# Reading a nanobody interface, edit by edit

The surface we are covering lies near the N-terminus of a DUF1801 domain-containing protein from an Anaerolineales bacterium. A lysine-bearing loop leads into a helix rich in glutamates, followed by another short loop, with a strand residue alongside.

The target sequence is: MIKKTKLTGTQEVELYIEETDHPLKNEIIALRKIILALDSDITEHIKWNAPSFCVNGEDRFTFKLNSPQAVDIVFHRGAKVKVMPEGRLIEDPNGLLKWATNDRAVATFTNMNAIQNNEFILTELIKEWKKVTA

Our starting nanobody is: QVQLVESGGGLVQPGGSLRLSCAASGFSIDNFATGWYRQAPGKQRELVARFNRLLPPRYADSVKGRFTISGDNAKNTVYLQMNSLKPEDTAVYYCNARGFLDDTDPTLIHYWGQGTQVTVSS

Co-folded model of the target and the binder:
Amino acid sequence: MIKKTKLTGTQEVELYIEETDHPLKNEIIALRKIILALDSDITEHIKWNAPSFCVNGEDRFTFKLNSPQAVDIVFHRGAKVKVMPEGRLIEDPNGLLKWATNDRAVATFTNMNAIQNNEFILTELIKEWKKVTA
Amino acid sequence: QVQLVESGGGLVQPGGSLRLSCAASGFSIDNFATGWYRQAPGKQRELVARFNRLLPPRYADSVKGRFTISGDNAKNTVYLQMNSLKPEDTAVYYCNARGFLDDTDPTLIHYWGQGTQVTVSS
């Protein structure tokens, strides 16, 4: 009989990426590598119909891929409702983030050059978000 | 032993309907992306329809609105419902699966069926 085994989060993300026809597939791959390279403790799975990255088992960075024109990285504190902080959770001196609330912001990339030019800034923002949402 | 077995092909008049089946054994279709491709004589194999549990179904432009892909996990079978068939749909139709056998093997695996002929002619 057929053995039914739940796939790992990484297997889900790999299958998702292999199967997607998103025009910015290469950019998705590049951004995934940047996020995962930050820390071996970051895990991944598919949630909200996109790759999502977890710190200590809680979602913190989630791709938004509904537009064929962009890859969005949503910085957030997961699905559970939390007390709204009085100010933005991190500093963003280069303005890479568009803030929806004090604890939710989006980085948007439309091509590989934008990713390459902002990799250091993006990495620093991910580090700080991971730190303050621990 | 992994196997994909297509059935349901045949001869049909223009405007008719056919339902193709792809029965999978040796793996769970829930862990795979599955789909249908077709190849007419002298042409390249082309995607017809594809789906998995992680992404919405997608279709070739030439079949949108006429063809529907679906799965039945209990029967481990993928279906292609083909309505309003045209002579241009005449081809060998192939089932394809791409995925992982289980959570211990990191290898992304591809399987093809043997094909089933669909002929749309008066």

All structures and binding effects here are computed estimates, still needing confirmation by experiment. Numbering runs sequentially along each chain and follows no antibody scheme. Edits are always in the binder, and each step is compared with the best design so far, the parent sequence.

## 1. Position 105

We begin in CDR3 with D105->S. The aspartate hydrogen-bonds through its backbone to target Q11.

This design ranks higher and becomes the parent sequence. Serine keeps the bond, while binder L108 gains packing on target L15 and binder D103 loses it on target L7. Shedding a negative charge near an acidic helix plausibly helps.

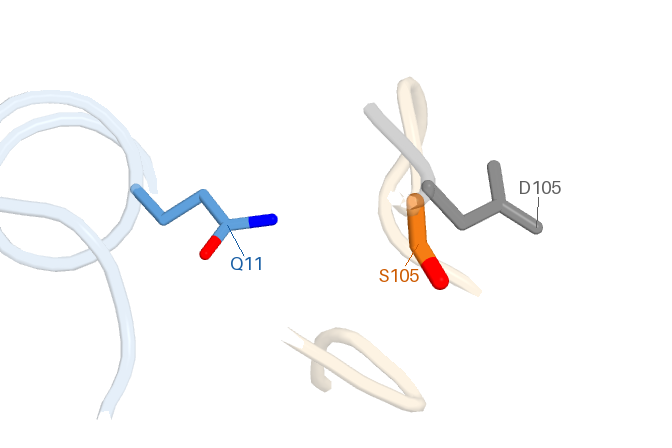
D105->S beside target Q11, with the old side chain gray, the new one orange and target residues blue. Here and below, any dashes link polar atoms that lie close in one sampled model; some don't hold up in repeat predictions, and the text doesn't count them.

## 2. Position 100

Next comes F100->L, replacing a CDR3 ring that lies against target Q11 and E14.

The variant ranks far lower. It has no reliable binding geometry, so we cannot inspect new contacts. Leucine is hydrophobic too, which suggests that the ring's size and flat face matter.

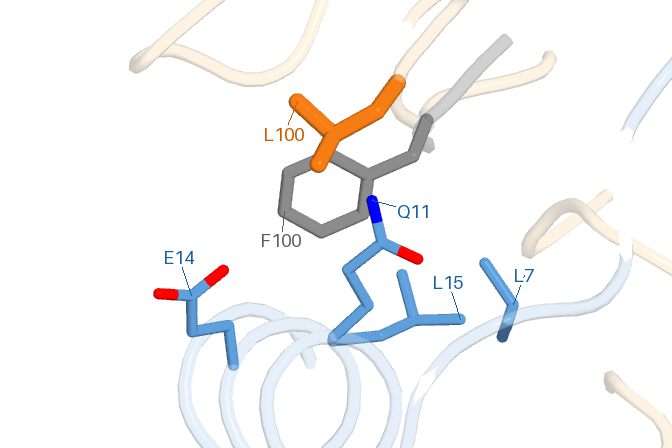
F100->L with target L7, Q11, E14 and L15.

## 3. Positions 54, 99, 103 and 105

Here we combine L54->V, G99->A, D103->E and S105->M. In CDR2, L54 nestles among target E12, L15, Y16 and I46. In CDR3, G99 grazes target L15, D103 brushes T5, K6, T8 and Q11, and the S105 backbone bonds to Q11.

Together they rank far lower, with no dependable placement on the target. Valine may reach too little, or alanine may crowd the loop, but we cannot separate the four edits.

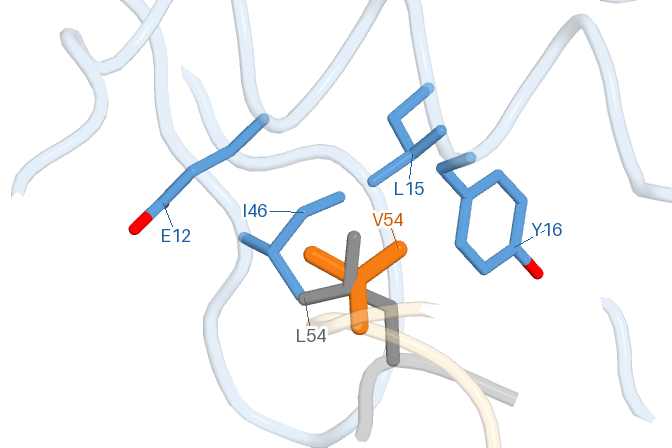
L54->V with target E12, L15, Y16 and I46.

## 4. Positions 26, 58, 100 and 104

Now take G26->S, R58->K, F100->H and T104->S. G26 in CDR1 skims target I2, and R58 in CDR2 forms a salt bridge with D21. F100 rests on target Q11 and E14, while T104 just reaches Q11.

The result ranks lower. Yet lysine keeps the salt bridge, histidine packs on Q11 and hydrogen-bonds to E14, and both serines remain marginal. These contacts do not explain the drop.

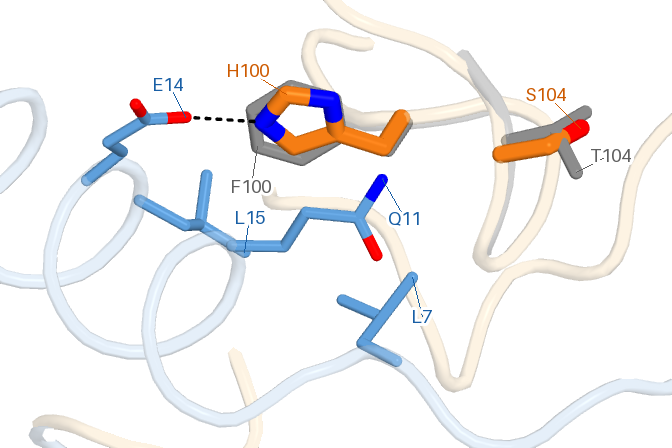
F100->H and T104->S with target L7, Q11, E14 and L15.

## 5. Positions 31, 102 and 105

Consider N31->Y, D102->L and S105->D. N31 in CDR1 hydrogen-bonds to the target's T5 backbone and packs on L7. D102 and S105 both use their backbones to bond to target Q11.

This combination ranks far lower. Both Q11 bonds survive, and tyrosine spreads across target K4 through L7, but without the T5 bond. Binder S28 gains packing on K4, while R53 loses its salt bridge to target E12, F100 its packing on E14, and L108 its packing on L15. The bulkier residue may shift the binder off the helix, though we have also undone step 1.

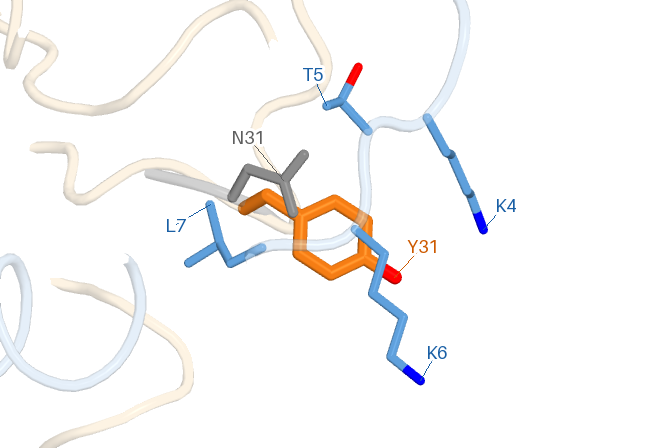
N31->Y with target K4, T5, K6 and L7.

## 6. Positions 100, 103 and 108

These edits all sit in CDR3: F100->Y, D103->S and L108->M. F100 covers target Q11 and E14, D103 makes only glancing contacts, and L108 leans on target L15 and E18.

The trio ranks higher, giving us a new parent sequence. Tyrosine stays on Q11 and hydrogen-bonds to E14, while flexible methionine spans E14, L15 and E18. Serine remains peripheral but removes another negative charge. Any of these could contribute.

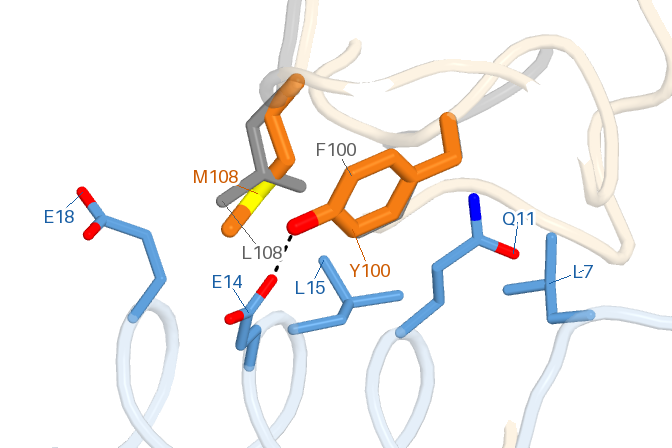
F100->Y and L108->M with target L7, Q11, E14, L15 and E18.

## 7. Positions 28, 33, 100 and 110

We turn to S28->T, A33->G, Y100->F and H110->D. In CDR1, S28 grazes target K4 and A33 packs against E19. In CDR3, Y100 engages target Q11 and E14, while H110 has no lasting contact.

The design ranks about level, so the parent sequence stays. Threonine bonds to the target's K3 backbone, glycine only skims L15 and E19, and D110 stays clear. Binder N52 gains packing on E19 as R98 loses its salt bridge there. Phenylalanine covers Q11 and E14, so the tyrosine hydroxyl looks dispensable, unless other edits compensate.

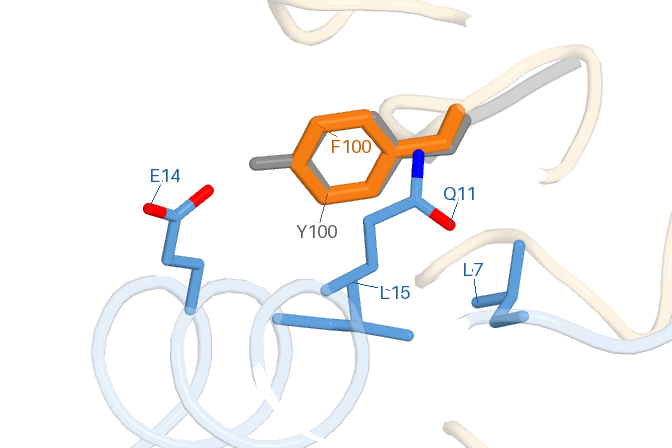
Y100->F with target L7, Q11, E14 and L15.

## 8. Positions 28, 52, 55 and 103

Here the edits are S28->A, N52->S, L55->N and S103->P. S28 brushes target K4. In CDR2, N52 brushes target E19, and L55 lies across Y16, E19 and T20. S103 lightly touches target T5, K6, T8 and Q11.

This set ranks higher and is carried forward. Alanine packs on K4, S52 has no stable contact, and asparagine both packs on Y16 and bonds to its backbone. Proline makes a backbone bond to Q11 and may stiffen CDR3. Binder R58 adds a salt bridge to E19, while L54 loses packing on L15 and Y16. The new polar contacts may outweigh that loss, but no edit is isolated.

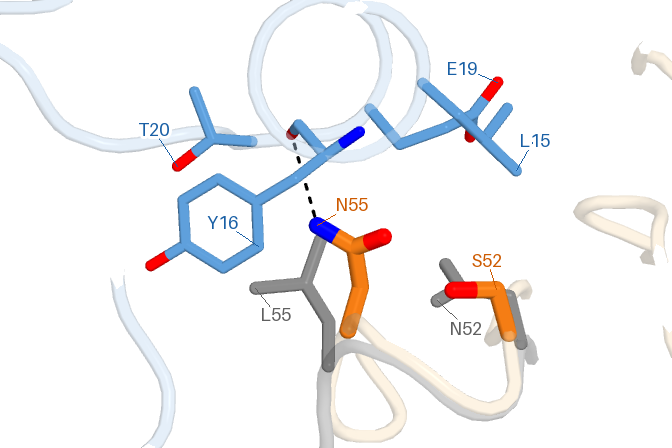
L55->N and N52->S with target L15, Y16, E19 and T20.

## 9. Positions 26, 54, 98 and 103

Now come G26->R, L54->I, R98->N and P103->I. G26 skims target I2, and L54 sits on E12 and I46. R98 in CDR3 forms salt bridges with target E18 and E19, and the P103 backbone bonds to Q11.

We get a design that ranks lower. R26 stays marginal, I54 adds Y16, and I103 trades the Q11 bond for packing on K6, L7 and T8. Binder A28 slips off K4. N98 offers just a hydrogen bond to E19, making the lost salt bridges a likely, though unproven, cause.

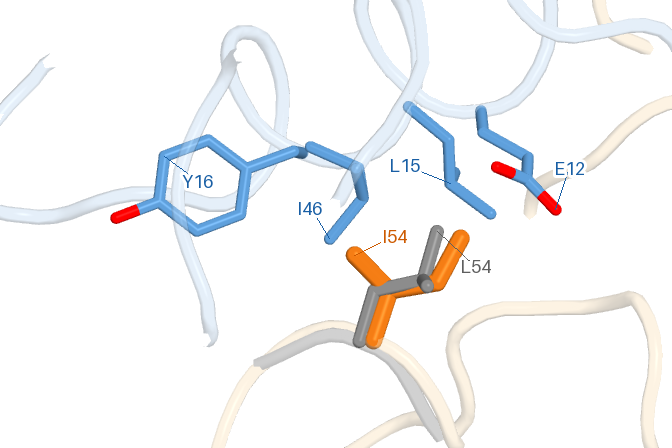
L54->I with target E12, L15, Y16 and I46.

## 10. Position 54

On its own, L54->F replaces the leucine resting on target E12 and I46.

The ranking hardly moves, and we keep the parent sequence. The ring additionally reaches L15 and Y16, but binder R53 loses its salt bridge to E12. The gain and loss may cancel.

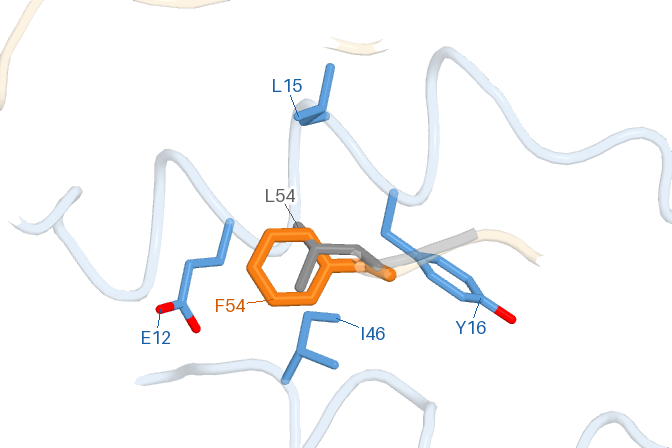
L54->F with target E12, L15, Y16 and I46.

## 11. Position 109

I109->V shortens a CDR3 residue with no persistent target contact.

It ranks about the same and is not retained. Valine also stays off the target. Binder A28 loses its packing on target K4, so that contact seems to count for little.

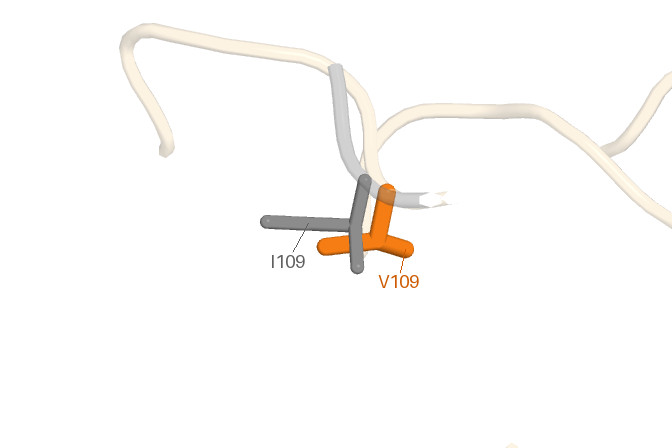
I109->V, with no target residue near enough to draw.

## 12. Position 108

With M108->N, we replace the side chain spanning target E14, L15 and E18.

This single edit ranks far lower. Asparagine hydrogen-bonds to E18 but gives up the packing. Binder R98 loses its E19 salt bridge and Y100 its packing on E14, although D102 gains contact with T5. A hydrophobic side chain here, leucine or methionine, probably supports its neighbours' grip on the helix.

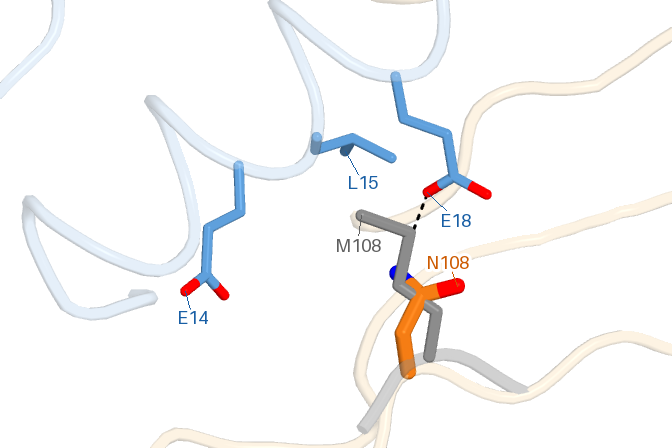
M108->N with target E14, L15 and E18.

## 13. Positions 31, 32, 50 and 53

Next we have N31->Y, F32->Q, R50->V and R53->I. N31 holds target T5 and L7, and F32 grazes L15. The CDR2 arginines R50 and R53 pair with target E19 and E12, respectively.

The variant ranks far lower and cannot be placed with confidence. Removing two positive charges facing an acidic helix is a plausible cause, but N31->Y also appears in step 5's large drop.

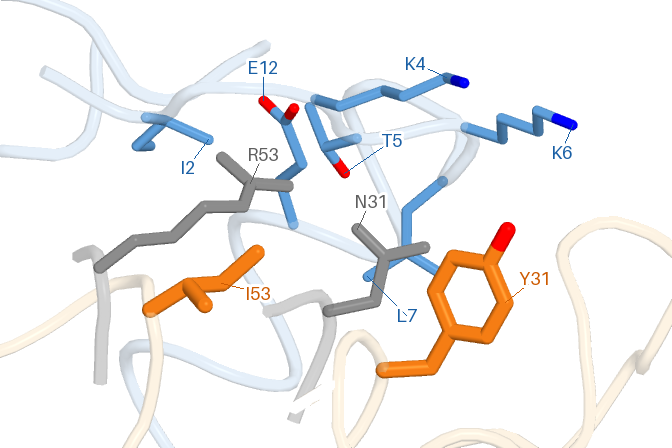
N31->Y and R53->I with target I2, K4, T5, K6, L7 and E12.

## 14. Positions 50, 99 and 101

Take R50->Y, G99->A and L101->Y together. R50 pairs with target E19, G99 just reaches L15, and the backbone of L101 in CDR3 bonds to T5.

These rank far lower, leaving the binding geometry uncertain. Losing R50 echoes step 13 and G99->A echoes step 3, so both lost charge and crowding are suspects.

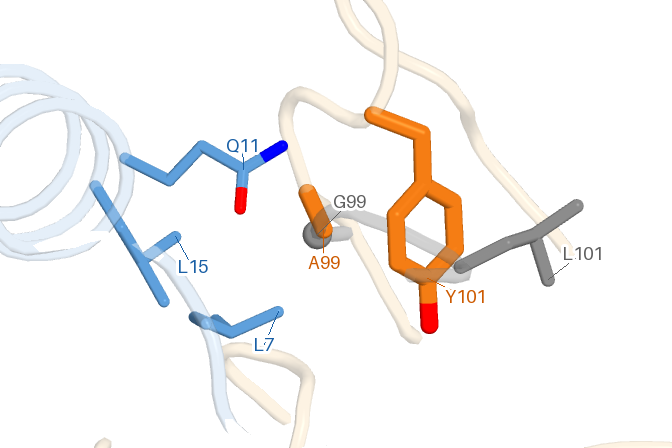
L101->Y and G99->A, overlaid on the parent sequence's pose, with target L7, Q11 and L15.

## 15. Position 54

L54->Y puts a hydroxyl-bearing ring where leucine meets target E12 and I46.

It ranks roughly even with the parent sequence, which stays. Tyrosine keeps those contacts, adds Y16 and hydrogen-bonds to E12. As with phenylalanine, binder R53 loses its E12 salt bridge, perhaps offsetting the gains.

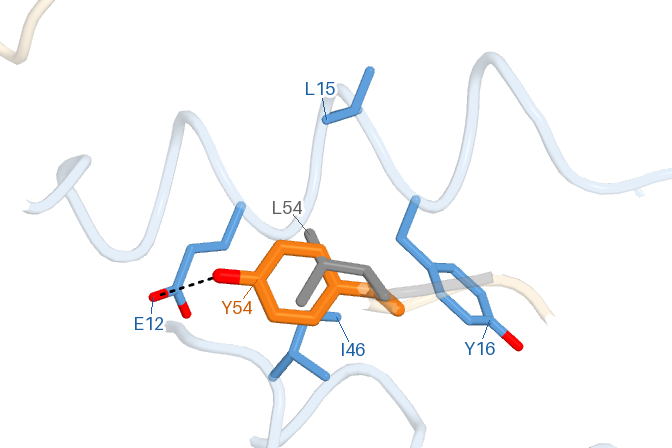
L54->Y with target E12, L15, Y16 and I46.

## 16. Position 101

L101->T alters a residue whose backbone bonds to target T5.

We see essentially no change in rank and keep leucine. Threonine makes the same bond, suggesting that the main chain does the work here.

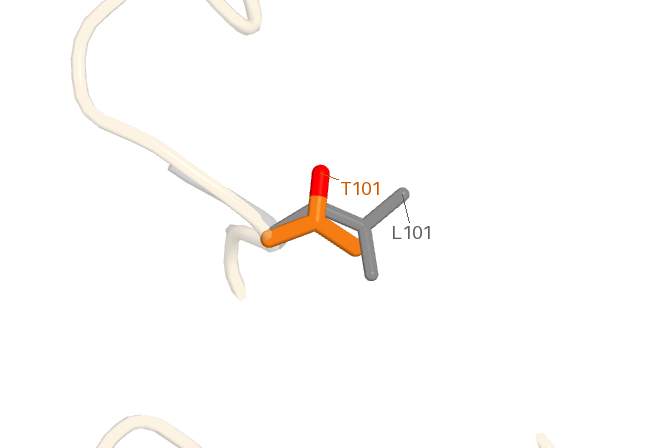
L101->T, with no target residue close enough to show.

## 17. Position 27

F27->V trims a CDR1 ring that only grazes target I2.

The two designs rank about equally, so the parent sequence stands. Valine grazes I2 too, consistent with a position at the interface's edge.

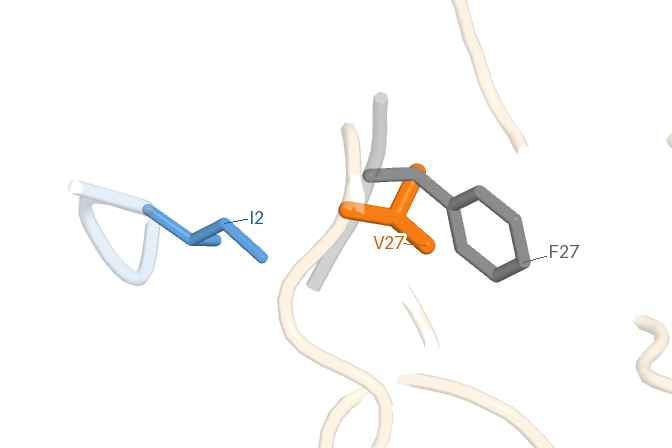
F27->V beside target I2.

## What this target wants

The best design comes from step 8 and carries S28->A, N52->S, L55->N, F100->Y, D103->P, D105->S and L108->M. It ranks far higher than the start, with a confidently predicted interface.

Its sequence is: QVQLVESGGGLVQPGGSLRLSCAASGFAIDNFATGWYRQAPGKQRELVARFSRLNPPRYADSVKGRFTISGDNAKNTVYLQMNSLKPEDTAVYYCNARGYLDPTSPTMIHYWGQGTQVTVSS

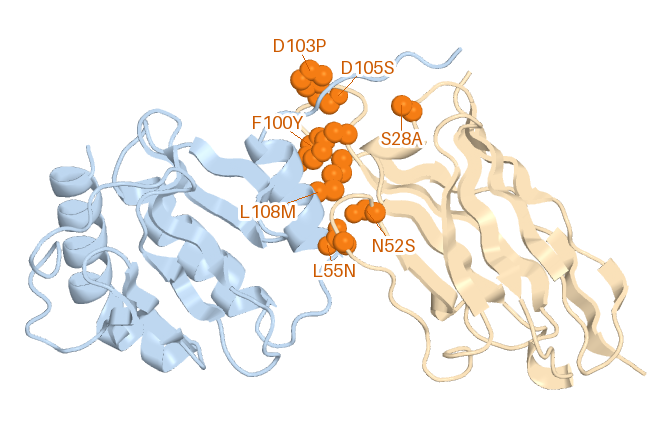
The whole final complex, with the target pale blue, the binder pale orange and side chains that differ from the start as orange spheres.

The predictions favor positive charge facing the target's acidic helix: binder R50, R58 and R98 around E19, R98 also on E18, and R53 on E12. That evidence comes from contacts and combined edits. Single edits more directly support an aromatic ring at binder position 100, over target Q11 and E14, a hydrophobic side chain at 108, over L15, and serine over aspartate at 105.

Hydrogen bonds complete the modelled interface. Binder N31 and N55 reach the target backbone at T5 and Y16, while the CDR3 backbone holds T5 and Q11. Position 54 accepts leucine or an aromatic ring, and positions 27, 101 and 109 tolerate the smaller residues tried.

The predictions argue against leucine at 100 and asparagine at 108. More tentatively, they discourage tyrosine at 31, alanine at 99, and replacing the interface arginines with neutral residues.